User: How does a nanobody grip a helical surface where leucine, isoleucine and valine lie among charged side chains? The target is a DUF2383 domain-containing protein from Desulfobacter, possibly just one domain of it.

Target: MDKKRTLKTLDQLIQLETKAVRTYDQALETVTDSVIRAQLEDLKARHADHAEQLSSEVLKMANEMIAKHWDAITSAALREPLPDCGPKIRIVANG

Starting nanobody: EVQLQASGGGLVQAGGSLRLSCAASGRTLSRYDWAWFRQAPGKEREFVTAIIWIGGSPSYTDSVKGRFTISRDNAKNTVYLEMNSLKPEDTAVYYCATRVAGLFTDVTSDELYLYWGQGTQVTVSS

Folding the sequences together gives this model.
């Protein structure tokens, strides 16, 4: 199962949905007709909901992968003496 | 639906300090990334700092590094920006924003932030 590729695809879809929300926000800055504005607000809300649903799936899959990784680490540690935990694992995500 | 309210701005002399707050309402945003952006008069909105939902070191734009600190209180659905050693060039409207959690992407791209506050004015006099 290619969970890593699936996570990447879901993350790209989150980005697309978020950009759609921003585009509807831009349209709402200029559209004045109240009926059209209501339709744009509805479409915006549906895209926001999609982004949140996709995020929930990404987190669910990521948590499952983290749990599998921890099981592998603990199984290896039980077979071999544990090293000193002095080295810290650093996870850095900067843009 | 989700609304962000930024507050804590004001007028302060150079070298002074301010603490901004951004509270979310509507639902809990514990698994969201948070950021502060700012827009000075006549300039484009720029990234200031971000904190990702899972933890780790926050990101800061170079001009504020060492002077500003972002923190988060998930129980209060709120993020804070502690601003110290303020300079006149820090004068801007400060906006808080959130994005849903995902794999790591560029935290500085404002187009990826789903919810935005209306901003709070910070004015630093010489």
């Amino acid at each position: 199962m290619d969970k890593k590729r699936t996570l990447k695809t879901l993350d790209q879809l989150i980005q697309l949905e978020t950009k759609a929300v921003r585009t509807y926000d831009q349209a709402l800055e200029t559209v004045t007709d109240s009926v059209i504005r209501a339709q744009l607000e509805d479409l915006k809300a549906r895209h926001a909901d999609h982004a949140e649903q996709l995020s929930s799936e990404v987190l669910k899959m990521a948590n499952e992968m983290i749990a599998k990784h921890w099981d592998a680490i603990t199984s290896a540690a039980l077979r071999e003496p544990l090293p000193d935990c002095g080295p810290k694992i650093r996870i850095v995500a900067n843009g | 639906e989700v609304q962000l309210q930024a507050s804590g701005g004001g007028l302060v002399q150079a070298g002074g300090s301010l603490r901004l707050s951004c509270a979310a309402s509507g639902r809990t945003l514990s698994r969201y990334d948070w950021a502060w952006f700012r827009q000075a008069p006549g300039k484009e909105r720029e990234f200031v700092t971000a904190i990702i939902w899972i933890g780790g070191s926050p990101s800061y734009t170079d001009s504020v590094k060492g002077r500003f600190t972002i923190s988060r209180d998930n129980a209060k659905n709120t993020v804070y920006l502690e601003m110290n050693s303020l300079k006149p060039e820090d004068t801007a409207v400060y906006y808080c924003a959130t994005r849903v959690a995902g794999l790591f992407t560029d935290v500085t791209s404002d187009e990826l932030y789903l919810y935005w506050g209306q901003g709070t004015q910070v004015t630093v006099s010489s």

Reply: It has to cover greasy patches while leaving the charges with partners or water. At the start, its CDR3 loop lies across the target's helices from L7 to L59, with CDR1 beside target E52 and CDR2 beside L59. Numbering is sequential along each chain, with no antibody scheme. All structures and binding outcomes here are predictions from modelled interfaces, not measurements.

User: What does G102L do? This CDR3 glycine only grazes target D11 and I14.

Reply: It performs about as well as the start in silico, so the start remains the working design. Leucine covers target D11, I14 and Q15, but the nanobody moves and its A101 loses hold of target S55 and L59. Gains and losses may cancel.

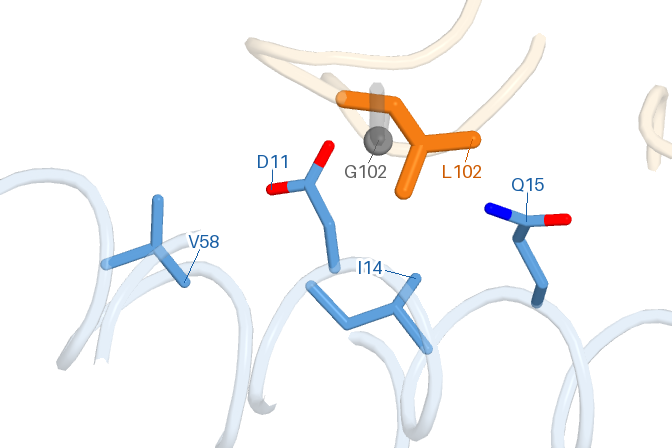
G102L beside target D11, I14, Q15 and V58, with the old side chain gray, the new one orange and target residues blue. Each close-up shows one of several predicted models, with close polar atoms joined by dashes; a bond that most other predictions lack is treated as absent in the text.

User: What about Y32L+G102N+L103F+E111V? Besides that glycine, it replaces Y32, hydrogen-bonded to target E52; L103, against target L7, D11 and V58; and E111, salt-bridged to target K19.

Reply: This design underperforms badly in silico and is dropped. No reliable binding geometry emerges. Several contacts are disturbed at once, so no single mutation can be blamed.

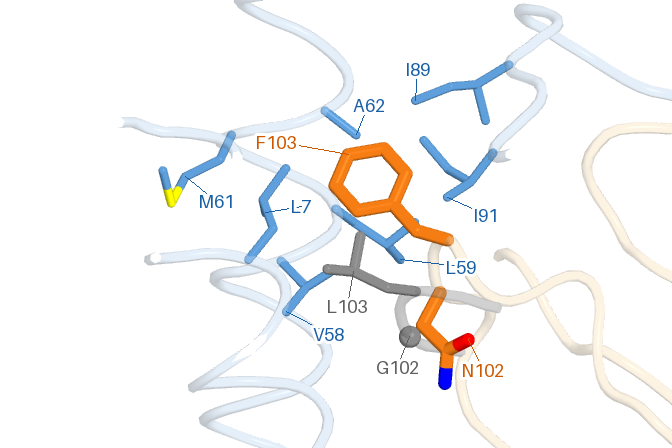
L103F and G102N, with target L7, V58, L59 and A62.

User: And Y32F alone? The CDR1 tyrosine both rests against target E52 and hydrogen-bonds to it.

Reply: It is predicted to stabilize the complex and becomes the working design. Phenylalanine keeps the packing without the hydrogen bond. Perhaps that bond, competing with water, does not repay the cost of partly burying a hydroxyl.

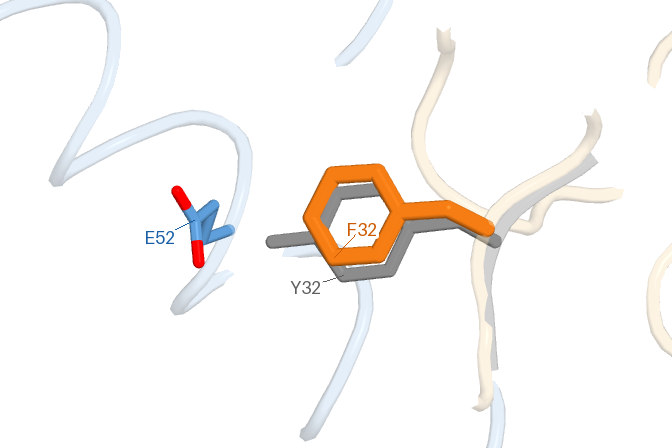
Y32F beside target E52.

User: How does G102E+F104S fare? In CDR3, G102 brushes target D11, while F104 covers target D11, I14 and Q15.

Reply: The prediction is a strongly destabilized complex, so neither mutation stays. The nanobody has no dependable placement. Removing a ring and putting an acid near target D11 could both hurt.

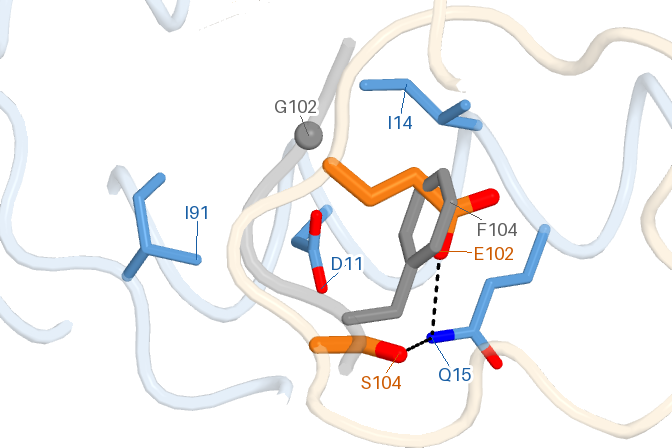
F104S and G102E, with target D11, I14 and Q15.

User: What about G102F+T108S? The glycine hardly reaches target D11, and T108, also in CDR3, has no lasting contact.

Reply: The pair outperforms the working design in silico, and both are carried forward. F102 covers target D11, I14 and Q15. As the nanobody resettles, its F104 reaches target L7 and K8, and its L103 trades side-chain packing on target D11 for A62. S108 makes no steady contact, so the ring is the likelier cause, though it is not tested alone.

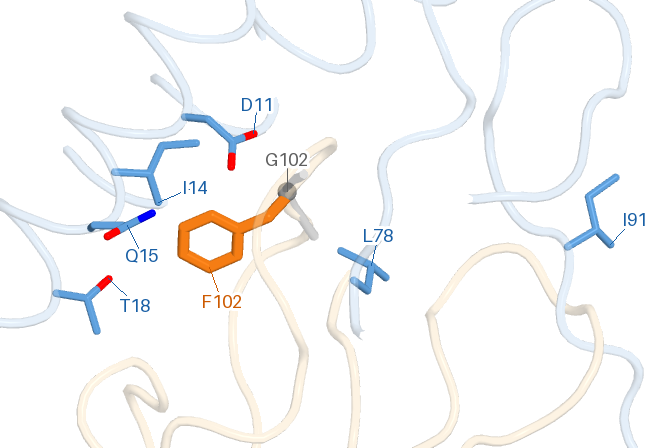
G102F among target D11, I14, Q15 and T18.

User: And G55D? This CDR2 glycine skims target I91.

Reply: Predicted stability is essentially unchanged, and glycine stays. Aspartate finds no regular partner, and a shift separates binder L103 from target A62. The charge probably remains in water.

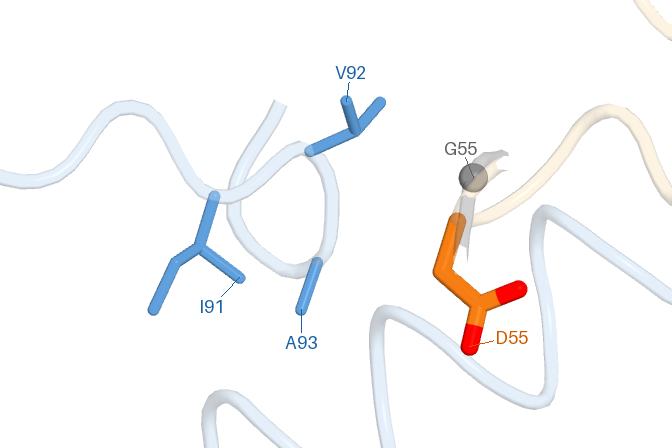
G55D near target I91, V92 and A93.

User: What happens with F32Y, where the phenylalanine now leans on target E52?

Reply: It underperforms in silico, so F32 is kept. The hydrogen bond to target E52 returns and the nanobody repositions. This agrees with the earlier swap: an extra hydrogen bond need not improve an interface.

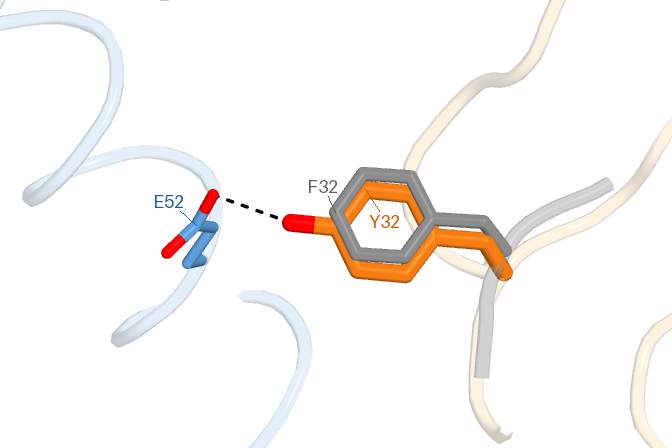
F32Y beside target E52.

User: What does I54Y do? The CDR2 isoleucine sits against target I91.

Reply: The design holds level in silico and is not adopted. Tyrosine lies against target R90 instead, in an adjusted pose. One contact with the target's loop seems to substitute for another.

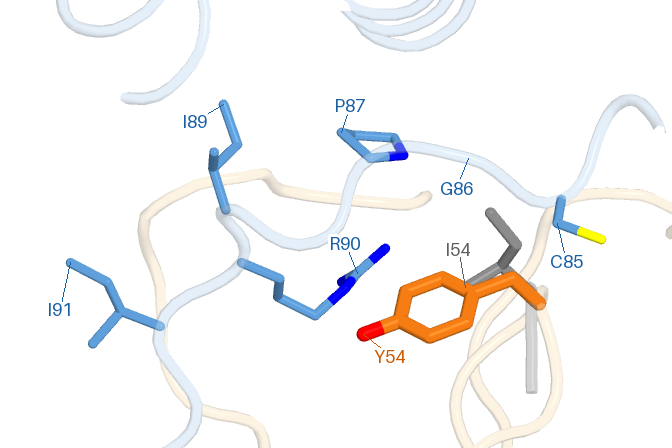
I54Y with target I89, R90 and I91.

User: And A101H+D106Y in CDR3? A101 touches target L59 and makes a backbone hydrogen bond to target S55, while D106 has no steady partner.

Reply: These are predicted to destabilize the complex and are discarded. Y106 reaches target V92, but H101 only grazes target S55, L59 and I91, and binder T105 loses its hydrogen bonds to target D11 and Q15. Histidine may be too bulky here, though either mutation could displace the loop.

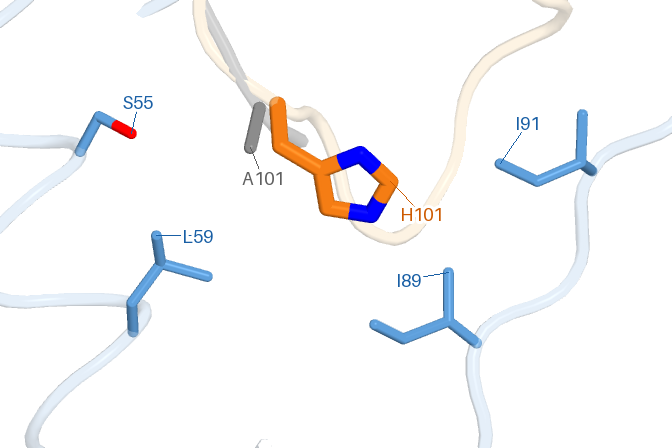
A101H with target S55, L59, I89 and I91.

User: How about S59W+F104I? S59 in CDR2 has no regular contact. F104 lies against target L7, K8 and D11, with a backbone hydrogen bond to D11.

Reply: It underperforms by a wide margin in silico and is set aside. In a changed pose, W59 meets target R79, while I104 makes only glancing contact with target K8, D11 and A77. A branched side chain may be a poor substitute for the flat ring, but the tryptophan could share the blame.

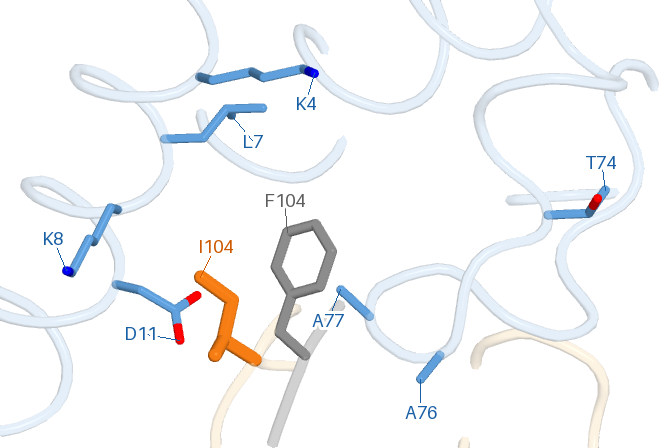
F104I with target K4, L7, K8 and D11.

User: What about G55R+S59K+A101P+L114P? G55 skims target I91, S59 has no steady partner, A101 holds target S55 and L59, and L114 in CDR3 covers target T18, V21 and A48.

Reply: Sharp destabilization is predicted, so none is kept. Neither new positive charge finds a partner, and P101 preserves alanine's contacts. P114 loses target A48, while binder F32 and Y115 leave target E52 and binder L112 leaves target T18. Proline at 114 may distort the end of CDR3, although this design cannot isolate that.

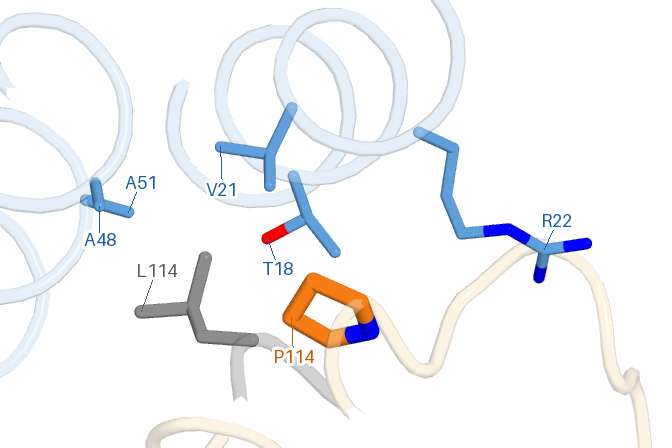
L114P with target T18, V21, R22 and A48.

User: And R99D+F102P in CDR3? R99 has no consistent target contact, while F102 covers target D11, I14 and Q15.

Reply: This underperforms severely in silico and is dropped. No trustworthy pose is found. Proline removes the ring and restricts the backbone, while the charge reversal might upset the loop's own structure.

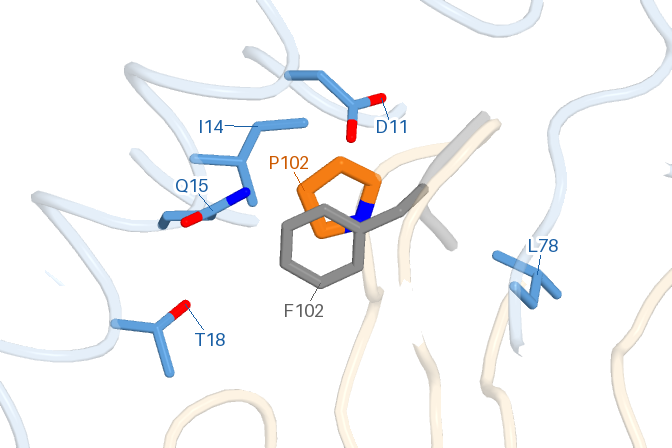
F102P laid onto the working design's pose, with target D11, I14, Q15 and T18.

User: What does S57A do? This CDR2 serine lightly touches target R90 and I91.

Reply: It is predicted to be neutral, and serine remains. The nanobody shifts, and alanine has no lasting contact, suggesting that the hydroxyl contributes little.

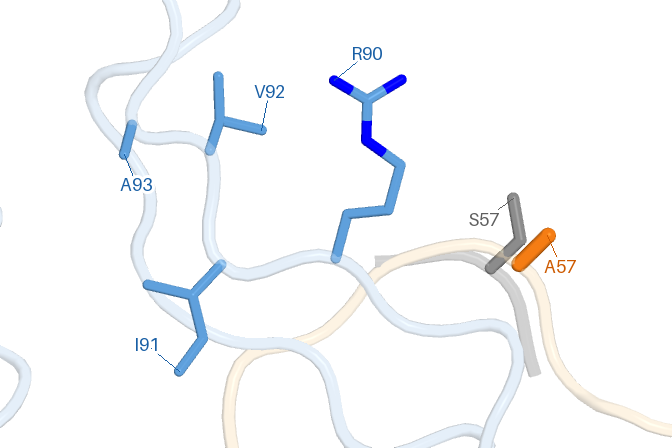
S57A near target R90, I91, V92 and A93.

User: How does S57W+S59D+R99L+L114N fare? S57 brushes target R90 and I91, S59 and R99 lack steady contacts, and L114 covers target T18, V21 and A48.

Reply: The complex is predicted to be greatly destabilized, and the working design stands. No clear binding arrangement appears. A polar amide may suit leucine's largely nonpolar patch poorly, but the other mutations confound that reading.

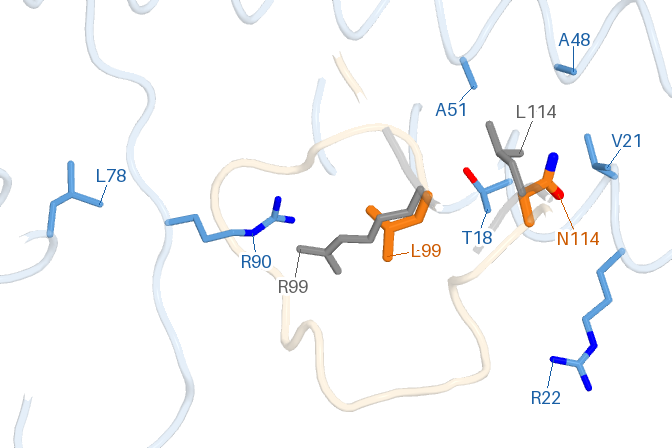
L114N and R99L, with target T18, V21, R22 and A48.

User: And F102N alone, replacing the ring over target D11, I14 and Q15?

Reply: It heavily underperforms in silico, so F102 stays. Asparagine contacts only target D11. The nanobody moves, losing the backbone bond from its F104 to target D11 and the contact of its L112 with target T18, despite a new backbone bond from its D110 to target R22. Covering target I14 and Q15 probably matters, and since leucine gave no gain earlier, a ring may do it best.

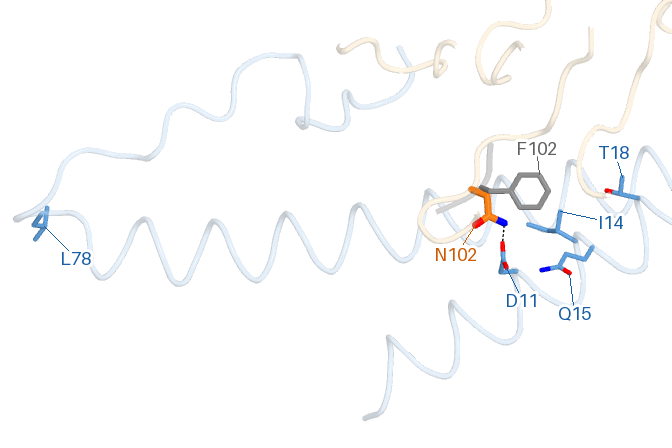
F102N with target D11, I14, Q15 and T18.

User: What about F32Y+W53Y+A101P+L103Y? F32 rests on target E52, W53 in CDR2 on target L59, and A101 on target S55 and L59. L103 touches target L7, V58 and A62, with a backbone bond to target D11.

Reply: Together they are predicted to stabilize the complex, making this the working design. Y32 regains its hydrogen bond, Y53 adds target A93, P101 keeps alanine's contacts, and Y103 keeps all of leucine's except target V58. In the altered pose, binder I54 reaches target L59 and binder D110 bonds to target R22, while F104 loses its packing against target D11.

Proline may stiffen the loop usefully, but it also appeared in a poor design, and F32Y alone was unfavorable. The credit belongs to the combination.

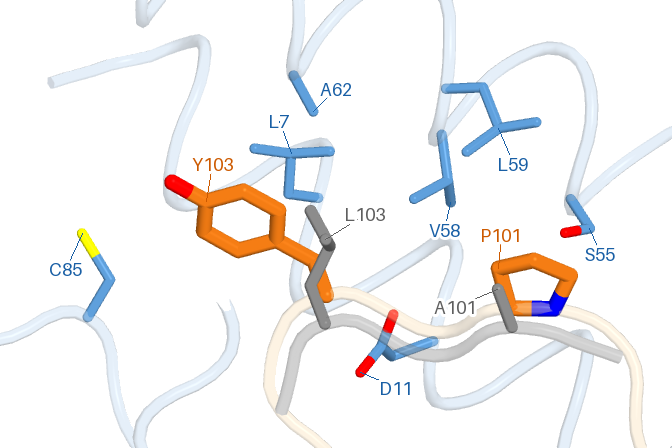
L103Y and A101P, with target L7, D11, S55, V58, L59 and A62.

User: What does Y113L do? This CDR3 tyrosine makes a backbone hydrogen bond to target R22.

Reply: Marked destabilization is predicted, and tyrosine is retained. The variant has no convincing pose. Leucine could make the same backbone bond, so the contacts do not explain this; the ring may support the loop's shape.

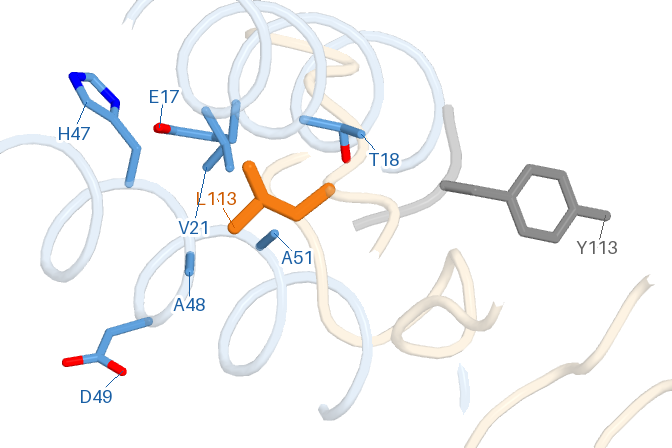
Y113L laid onto the working design's pose, with target T18, V21 and A48.

User: And F104Y+L112V in CDR3? F104 lies against target K4, L7 and K8 and bonds through its backbone to target D11. L112 touches target Q15 and K19.

Reply: The pair roughly matches the working design in silico and is not taken up. Y104 swaps target K4 for K88 and keeps the rest, while V112 only brushes target Q15, T18 and R22. Binder E111 loses its salt bridge to target K19 as binder R27 gains one to target D49. These changes may offset each other.

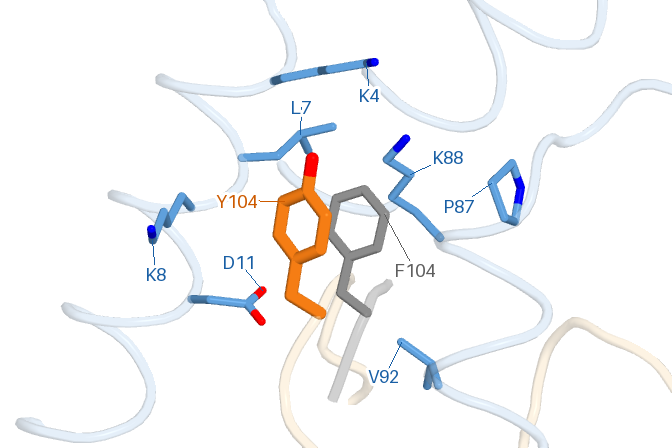
F104Y with target K4, L7, K8, D11 and K88.

User: How about R99L+F104E? R99 still has no steady partner, and F104 holds target K4, L7, K8 and D11.

Reply: It underperforms drastically in silico and is discarded, with no credible pose. Glutamate removes the ring and brings negative charge near target D11. However, every design replacing R99 also fares very poorly, so the cause is unresolved.

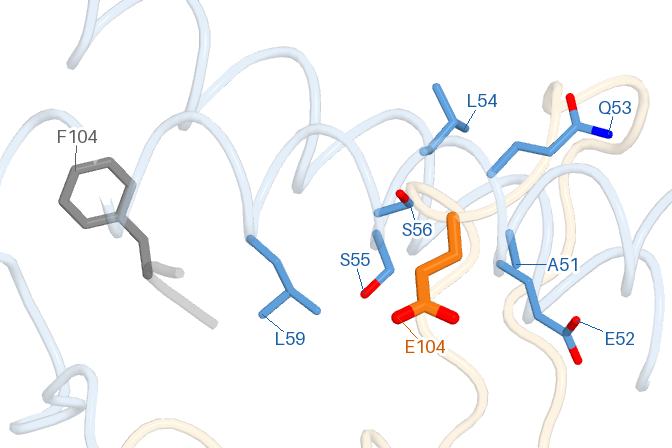
F104E laid onto the working design's pose, with target A51, E52, S55 and L59.

User: Which design is best overall?

Reply: The one produced by F32Y+W53Y+A101P+L103Y. It far outperforms the start in silico, with moderate confidence in the predicted interface. Position 32 is tyrosine again, so the net change is W53Y+A101P+G102F+L103Y+T108S.

Final nanobody: EVQLQASGGGLVQAGGSLRLSCAASGRTLSRYDWAWFRQAPGKEREFVTAIIYIGGSPSYTDSVKGRFTISRDNAKNTVYLEMNSLKPEDTAVYYCATRVPFYFTDVSSDELYLYWGQGTQVTVSS

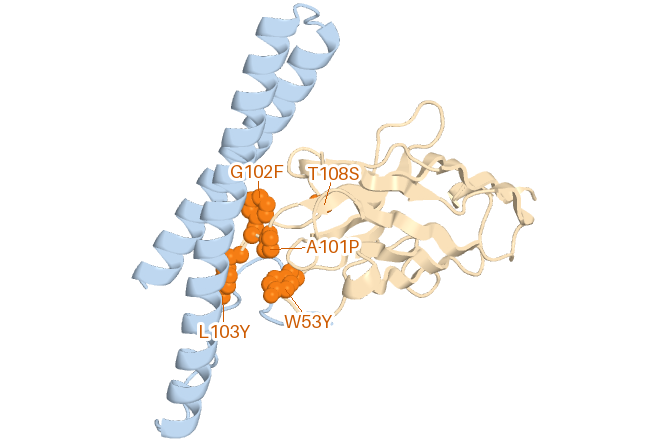
The whole final complex, with the target pale blue, the binder pale orange and side chains that differ from the start as orange spheres.

User: What does this target want from a binder?

Reply: The predictions favor an aromatic CDR3 stretch along the target's first helix: F102 over target D11, I14 and Q15, Y103 against target L7 and A62, and phenylalanine or perhaps tyrosine at 104 against target L7 and K8. Target D11 is met by hydrogen bonds from the binder's backbone at 103 to 105 and from the T105 side chain.

They also favor compact alanine or proline at 101 beside target S55 and L59, with binder V100, Y53 and I54 packing nearby. Further along, binder L114 covers target T18 and V21, E111 pairs with target K19, and the backbones of D110 and Y113 hold target R22. Binder position 32 suits a ring against target E52, with phenylalanine preferred in the single swaps, while binder positions 54, 55 and 57 tolerate the single changes tried.

The clearest things to avoid are asparagine at 102 and leucine at 113. Evidence from combined mutations also cautions against acids near target D11, histidine at 101, losing the ring at 104, and replacing binder R99 or L114.